User: The target is a Listeria phage protein, or possibly one domain of it: MIIHNKGKYTYNIGARIIPGANNLEGSDIDAYKAAVKLPLNAALVKAGTIVQEAEDITQMNVEKAGDLINDTWDLQVLDQFKEKEESSRSPRSTVIKALEKQVESIVNPPDEDRLENNGDGNPPE

The starting minibinder is: VRERWRRWAENTLRTYPGLSNYELFRLANEWGAEQDMTREEYKEFHALFRRLIREWRRRRRRAAA

Computed backbone of the complex, before any changes:
Amino acid sequence: MIIHNKGKYTYNIGARIIPGANNLEGSDIDAYKAAVKLPLNAALVKAGTIVQEAEDITQMNVEKAGDLINDTWDLQVLDQFKEKEESSRSPRSTVIKALEKQVESIVNPPDEDRLENNGDGNPPE
Amino acid sequence: VRERWRRWAENTLRTYPGLSNYELFRLANEWGAEQDMTREEYKEFHALFRRLIREWRRRRRRAAA
């Protein structure tokens, strides 16, 4: 279950909802669904601070999936999105490329190796 | 100055010297979530950790040469 936190803060809504995209699984889904009914949490959803996007990334069109991916900062969430897309009946290469780009931007920001591109232990990519 | 972030990062790099960038950032995501970081704090923390990883590996390469 994809929950997009567009706000500044982490919210505790049955599960920890960090800034950016979250992917709730198992009992966290049930805990969220119970906790979101509380008036203060429901107000966050009504205000658009917490957005209940989709069950998984394959249910989002390419444009919406791309926008979500660009605000996903948790690598486990990105890996879960990629695994789901790859296991779908018709994997979308545009979505997979966006996921790979977002992972790379987190772990190795794109500086085009202009400052130091001699491969300090990295593969020759 | 976020001294506790630097201390965590340095301890993590010493404890797990063989982890990839991906694996190191998986640990950073988990620890950062426990710290209730704001959106801006996540950005600062990731930038700091990326710098520390590069510096630590550069020192390791120089020591091996």

Expert: The structures and binding effects that follow, however plausible, are computed rather than measured.

User: In the first trial, is swapping the binder's Met37 to Leu and His46 to Asn something I'd regret, binding-wise?

Expert: No, predicted binding improves, so both swaps carry forward into the running best. Loop residue 37 only grazes the target's Thr10 and Pro19 either way. In helix 3, Asn46 keeps the histidine's faint contact with target Ile106 but not Trp73. The binder's Asp36 also settles against target Thr10. These small changes don't clearly explain the gain, and neither swap can be credited alone.

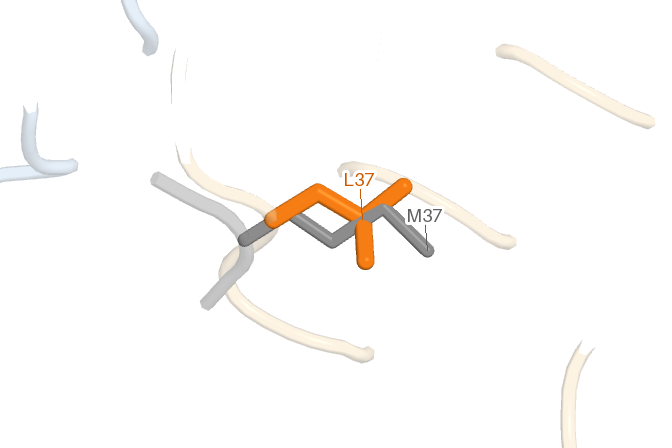
Met37 to Leu, with the old side chain gray and the new one orange; target residues, blue in the close-ups, are too distant to appear here. In every panel, a dashed line is a polar contact in that particular model; some don't hold up in repeat predictions, and the text doesn't count them.

User: Is the binder worse than the running best after Phe25 to Leu and Arg26 to Asp?

Expert: Yes, it is predicted to bind worse. In helix 2, Phe25 rests against the target's Ile106 and Val107, which leucine hardly reaches. Arg26 forms a salt bridge with target Asp79, whereas aspartate loses it and brings a negative charge near target Asp74. Either swap could be responsible.

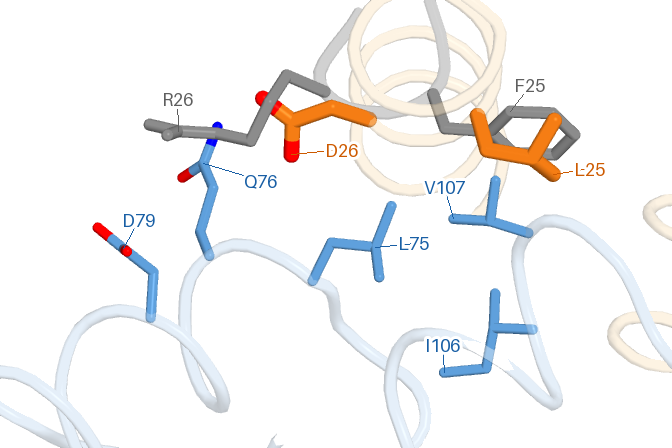
Phe25 to Leu and Arg26 to Asp, with target Leu75, Gln76, Asp79, Ile106 and Val107.

User: I need a binder at least as good as the running best. Does Asn21 to Thr clear that bar?

Expert: No, it falls short in the predictions. Asn21, in helix 2, hydrogen-bonds to the backbone of target Val107. Threonine only brushes that residue, probably because its hydroxyl cannot reach as far as the amide.

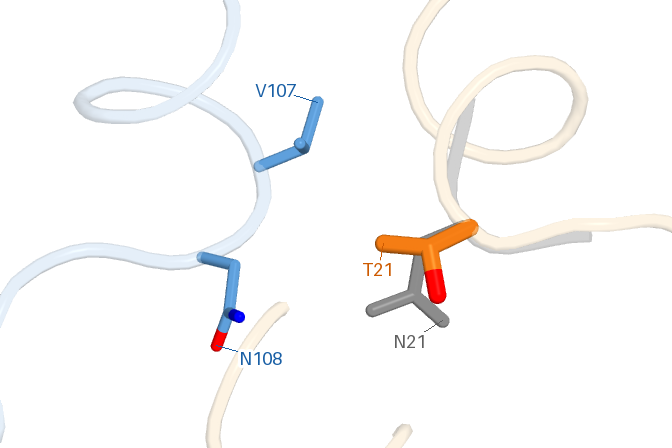
Asn21 to Thr, with target Val107 and Asn108.

User: After Tyr42 to Trp and Arg51 to Ser, does the binder bind more or less avidly?

Expert: Less avidly, the predictions suggest. Both sit in helix 3. Tryptophan leans on target Pro19 just as tyrosine does, and neither version of residue 51 has a lasting target contact. Farther off, the binder's Tyr22 and Arg26 lose their bonds to target Asp79, though the local contacts don't show why.

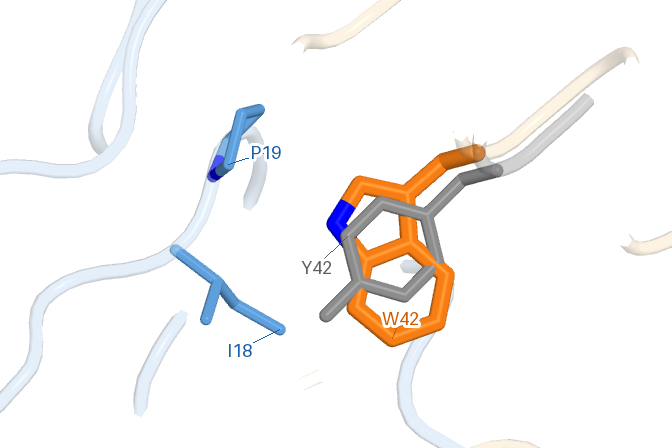
Tyr42 to Trp, with target Ile18 and Pro19.

User: Could Tyr22 to Phe with Arg39 to Phe give a tighter hold on the target?

Expert: No, the predicted hold is far looser, and the binder cannot be placed reliably, so the new contacts are unknown. In the running best, Tyr22 in helix 2 lies against target Leu75 and hydrogen-bonds to Asp79. Arg39 in helix 3 bonds to the target backbone at Asn5, Gly7 and Lys8 and forms a salt bridge with Asp71. Phenylalanine offers neither a hydroxyl nor a charge, so both swaps are suspect.

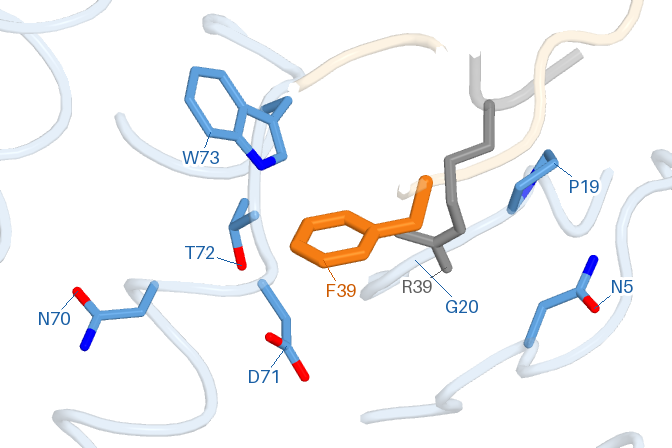
Arg39 to Phe, with target residues including Asn5, Pro19, Asp71 and Trp73.

User: Would I regret ordering Arg26 to Gln?

Expert: Probably; predicted binding gets much worse. Glutamine still touches the target's Leu75, but gives up the contact with Gln76 and the salt bridge to Asp79. As a lone swap, it suggests that arginine's charge and reach matter here.

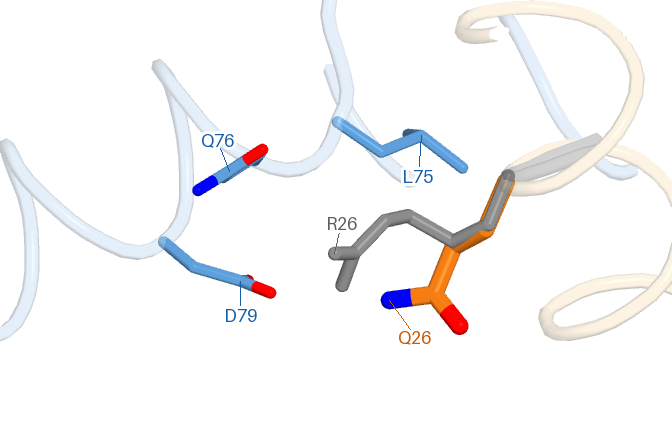
Arg26 to Gln, with target Leu75, Gln76 and Asp79.

User: Do Asn29 to Phe and Arg51 to Trp make a worse binder than the running best?

Expert: Yes, modelled binding is worse. Asn29, in helix 2, hydrogen-bonds to the backbone of target Trp73 and Leu75. Phenylalanine trades those bonds for contact with target Ile18 and Trp73, while the binder's Trp51 finds target Gly119 and Pro123. The added surface apparently fails to repay the lost bonds, which include the salt bridge from binder Arg26.

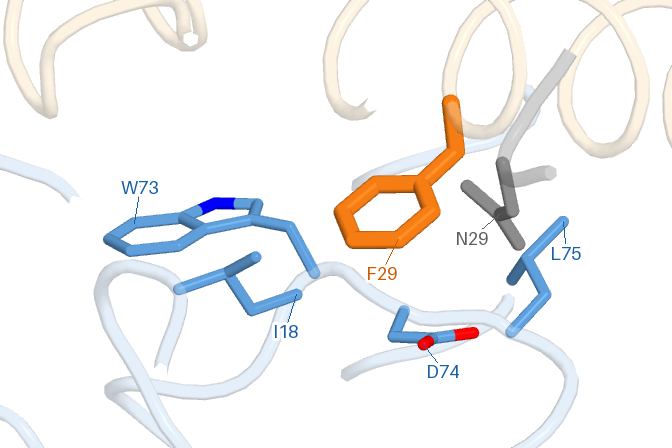
Asn29 to Phe, with target Ile18, Trp73, Asp74 and Leu75.

User: Does the variant with Tyr22 to Phe and Tyr42 to Phe at least match the running best?

Expert: No, it is predicted to fall far short. Both rings keep their neighbors, target Leu75 for Phe22 and target Pro19 for Phe42. But Phe22 cannot hydrogen-bond to target Asp79, and the binder's Arg26 also lets go of that patch. This points toward the hydroxyl at 22, although the trial doesn't isolate it.

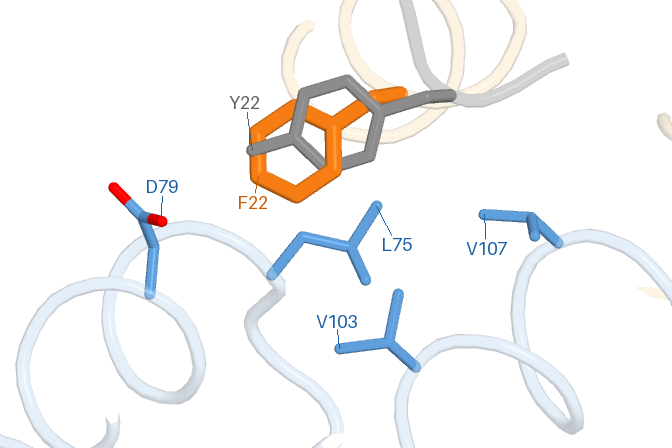
Tyr22 to Phe, with target Leu75, Asp79, Val103 and Val107.

User: Is binding more or less avid after Tyr22 to Lys?

Expert: Much less avid, as computed. Lysine makes a salt bridge with target Asp79 but loses the ring's contact with Leu75, and the binder's Asn21, Phe25 and Arg26 each shed a contact. Together with the phenylalanine variants, this suggests that position 22 needs both a ring and a hydrogen-bond donor.

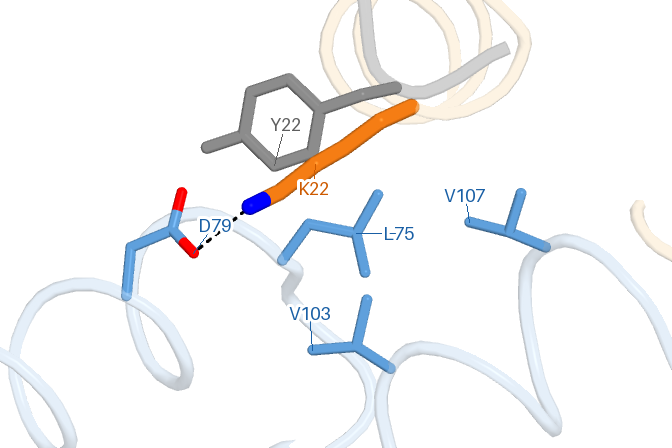
Tyr22 to Lys, with target Leu75, Asp79, Val103 and Val107.

User: Could Arg39 to His tighten the hold?

Expert: No, the modelled hold is far looser. Histidine keeps the backbone-to-backbone bond with target Lys8 and adds a hydrogen bond to Trp73. Being shorter and mostly neutral, it seems unable to replace arginine's bonds to target Asn5, Gly7 and Asp71 or its contact with Pro19.

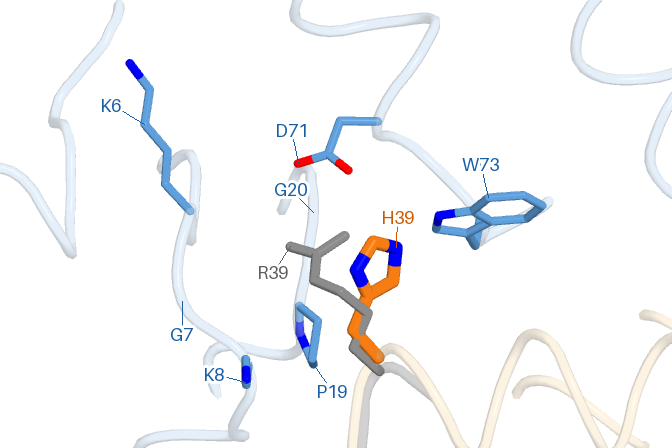
Arg39 to His, with target residues including Gly7, Lys8, Pro19, Asp71 and Trp73.

User: Is Arg50 to Lys a swap I'd regret?

Expert: Probably; binding is expected to worsen. Arg50, in helix 3, hydrogen-bonds to the backbone of target Ile106 and lies against Pro109. Lysine bonds instead to target Asn108 and the Pro109 backbone. The binder shifts, and its Asn21, Phe25 and Asn29 lose contacts, so positive charge alone appears insufficient.

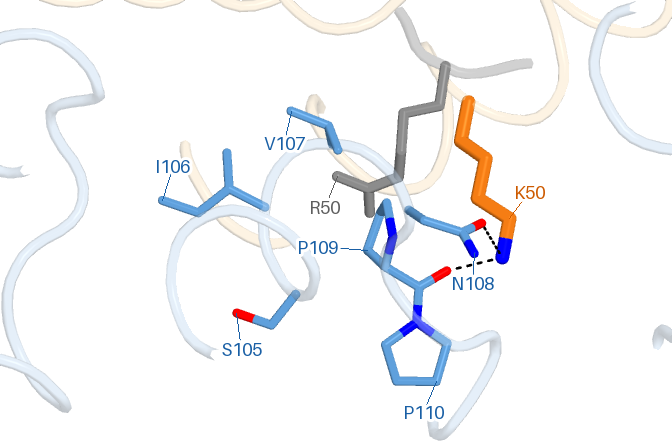
Arg50 to Lys, with the target stretch from Ser105 to Pro110.

User: Is the binder worse than the running best after Arg26 to Asn and Leu37 to Asp?

Expert: Yes, far worse by prediction. Asn26 only skims target Leu75 and Gln76, and neither it nor the binder's Tyr22 bonds to target Asp79. Asp37 loses the leucine's slight contact with target Pro19. The result echoes glutamine at 26, though the loop swap may contribute.

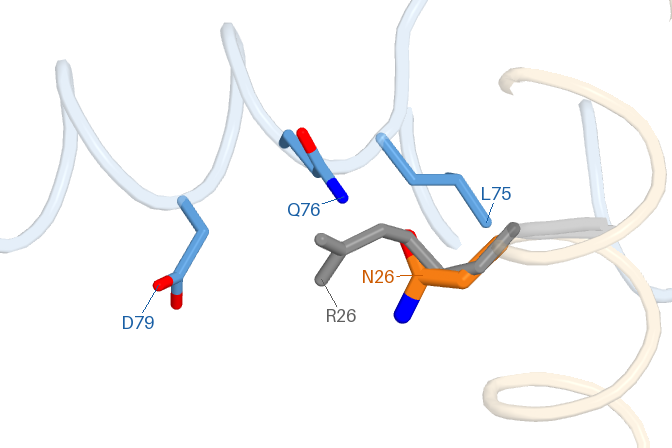
Arg26 to Asn, with target Leu75, Gln76 and Asp79.

User: With the running best as the bar, does Arg50 to Asn plus Arg51 to Ser clear it?

Expert: No, its predicted binding falls short. Asn50 still meets target Pro109 but misses the Ile106 backbone, as lysine does. Residue 51 has no stable partner before or after, making position 50 the likelier cause.

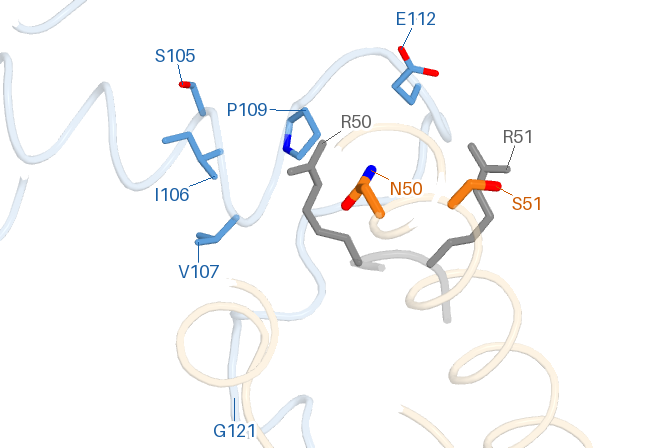
Arg50 to Asn and Arg51 to Ser, with target residues including Ile106, Val107, Pro109 and Glu112.

User: After Phe25 to Met and Arg26 to Asn, is binding more or less avid?

Expert: Less avid, according to the predictions. Methionine makes only glancing contact with target Ile106 and Val107, and Asn26 touches target Gln76 but loses Leu75 and Asp79. The binder's Arg50 and Arg54 gain salt bridges to target Glu112 and Glu116, apparently too little compensation.

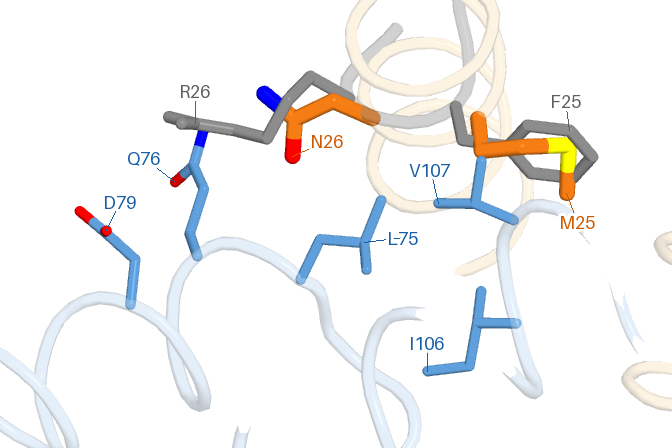
Phe25 to Met and Arg26 to Asn, with target Leu75, Gln76, Asp79, Ile106 and Val107.

User: Could Phe25 to Ala with Glu34 to Arg give a tighter hold?

Expert: No, a far looser hold is predicted. Alanine retains target Val107 but not Ile106, and the binder's Asn21 and Arg50 lose their bonds to that stretch of backbone. Residue 34, in helix 2, is only marginally near target Arg16 either way. The missing ring is the likelier cause, though the charge reversal may add to it.

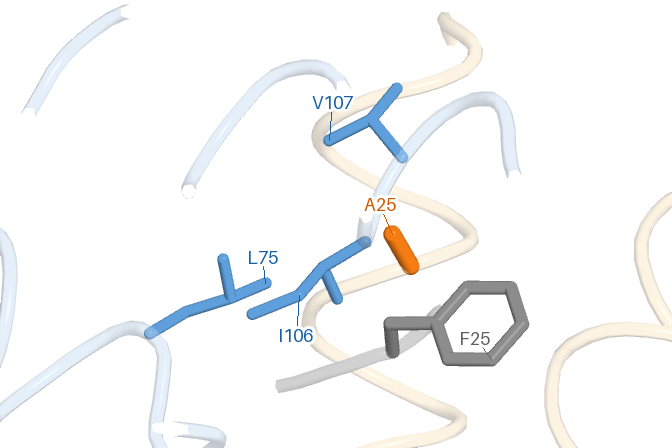
Phe25 to Ala, with target Leu75, Ile106 and Val107.

User: Would I regret ordering Glu34 to Lys with Tyr42 to Phe?

Expert: Probably; computed binding gets worse. Phe42 adds target Ile18 to its Pro19 contact, but the binder's Asn29 loses its bond to target Trp73. Lys34 remains at the fringe of target Arg16, where a positive charge may be less welcome than glutamate. The contacts don't settle the cause.

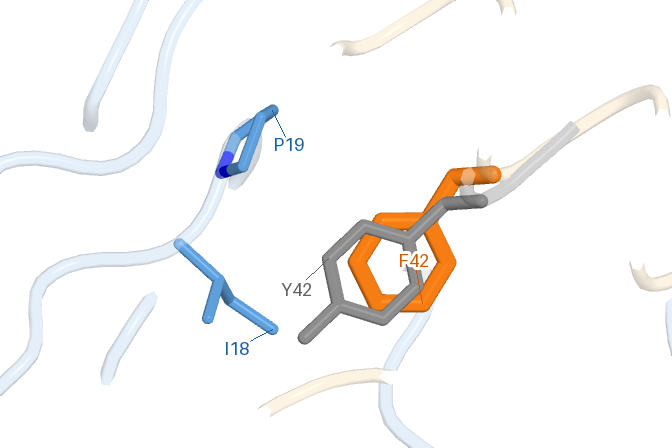
Tyr42 to Phe, with target Ile18 and Pro19.

User: Is the binder worse than the running best after Tyr42 to Ile?

Expert: No, it is predicted to bind better, and this becomes the running best. Isoleucine keeps target Pro19 and also meets Trp73, as the binder's Lys43 now does too. A compact, branched side chain may let helix 3 nestle against that tryptophan in a way the aromatic rings don't.

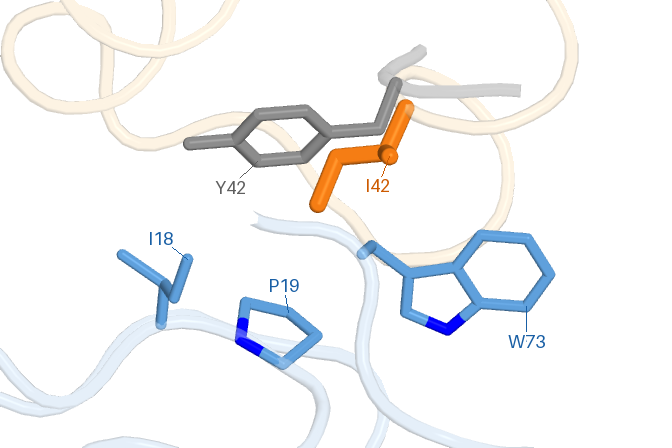
Tyr42 to Ile, with target Ile18, Pro19 and Trp73.

User: Is the Phe25 to Tyr variant at least as good as that running best?

Expert: No, it is expected to fall short. Tyrosine keeps target Ile106 and Val107 but loses Leu75, and the binder's Arg50 switches from the Ile106 backbone to target Asn108. The hydroxyl probably fits poorly in this nonpolar patch.

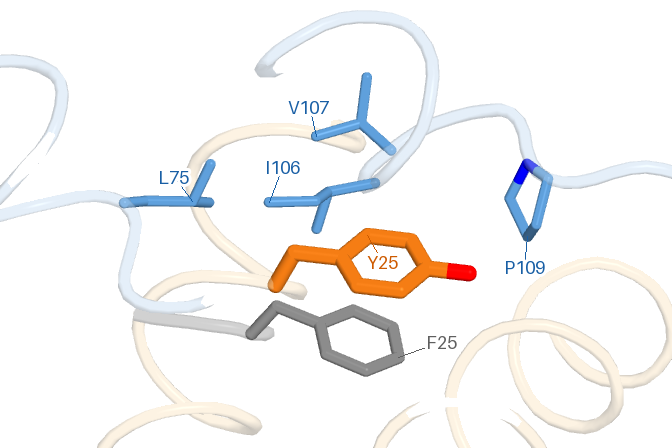
Phe25 to Tyr, with target Leu75, Ile106, Val107 and Pro109.

User: After Arg50 to Met, does the binder bind more or less avidly?

Expert: Less avidly, as modelled. Methionine stays against target Pro109 but loses Val107 and cannot donate a hydrogen bond to the Ile106 backbone. Lysine and asparagine miss that same bond, which suggests it matters.

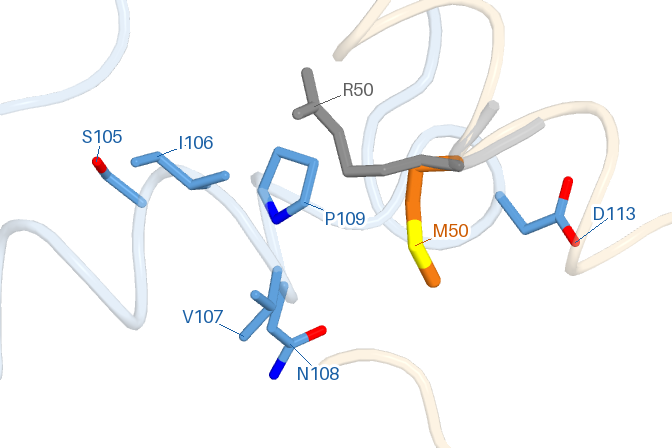
Arg50 to Met, with target residues including Ile106, Val107, Pro109 and Asp113.

User: Which design is best overall?

Expert: The one carrying Met37 to Leu, His46 to Asn and Tyr42 to Ile. It is predicted to bind far better than the start, with a confidently modelled interface: VRERWRRWAENTLRTYPGLSNYELFRLANEWGAEQDLTREEIKEFNALFRRLIREWRRRRRRAAA

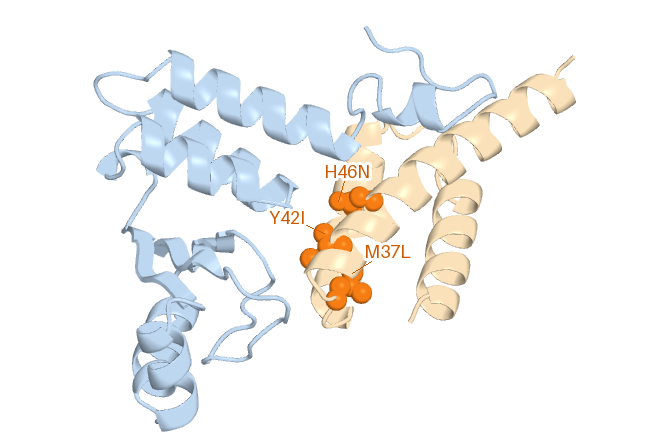
The final complex, with the target pale blue, the binder pale orange and the side chains that differ from the start as orange spheres.

User: What does this target want from a binder?

Expert: On binder helix 2, the predictions favor phenylalanine at 25 against the target's nonpolar Leu75, Ile106 and Val107, with tyrosine at 22 and arginine at 26 both engaging target Asp79. Asparagines at 21 and 29 supply hydrogen bonds to the target backbone.

On helix 3, they favor arginine at 39 for target Asp71 and the backbone around Gly7, arginine at 50 for the target's Ile106 backbone, and a branched hydrophobic residue at 42 against target Pro19 and Trp73. Leu37 and Asn46 are favored as a pair.

They argue against shortening or neutralizing those arginines, or even using lysine at 50. Also avoid removing the ring or hydroxyl at 22, shrinking Phe25 or making it polar, and trading backbone hydrogen bonds for bulk.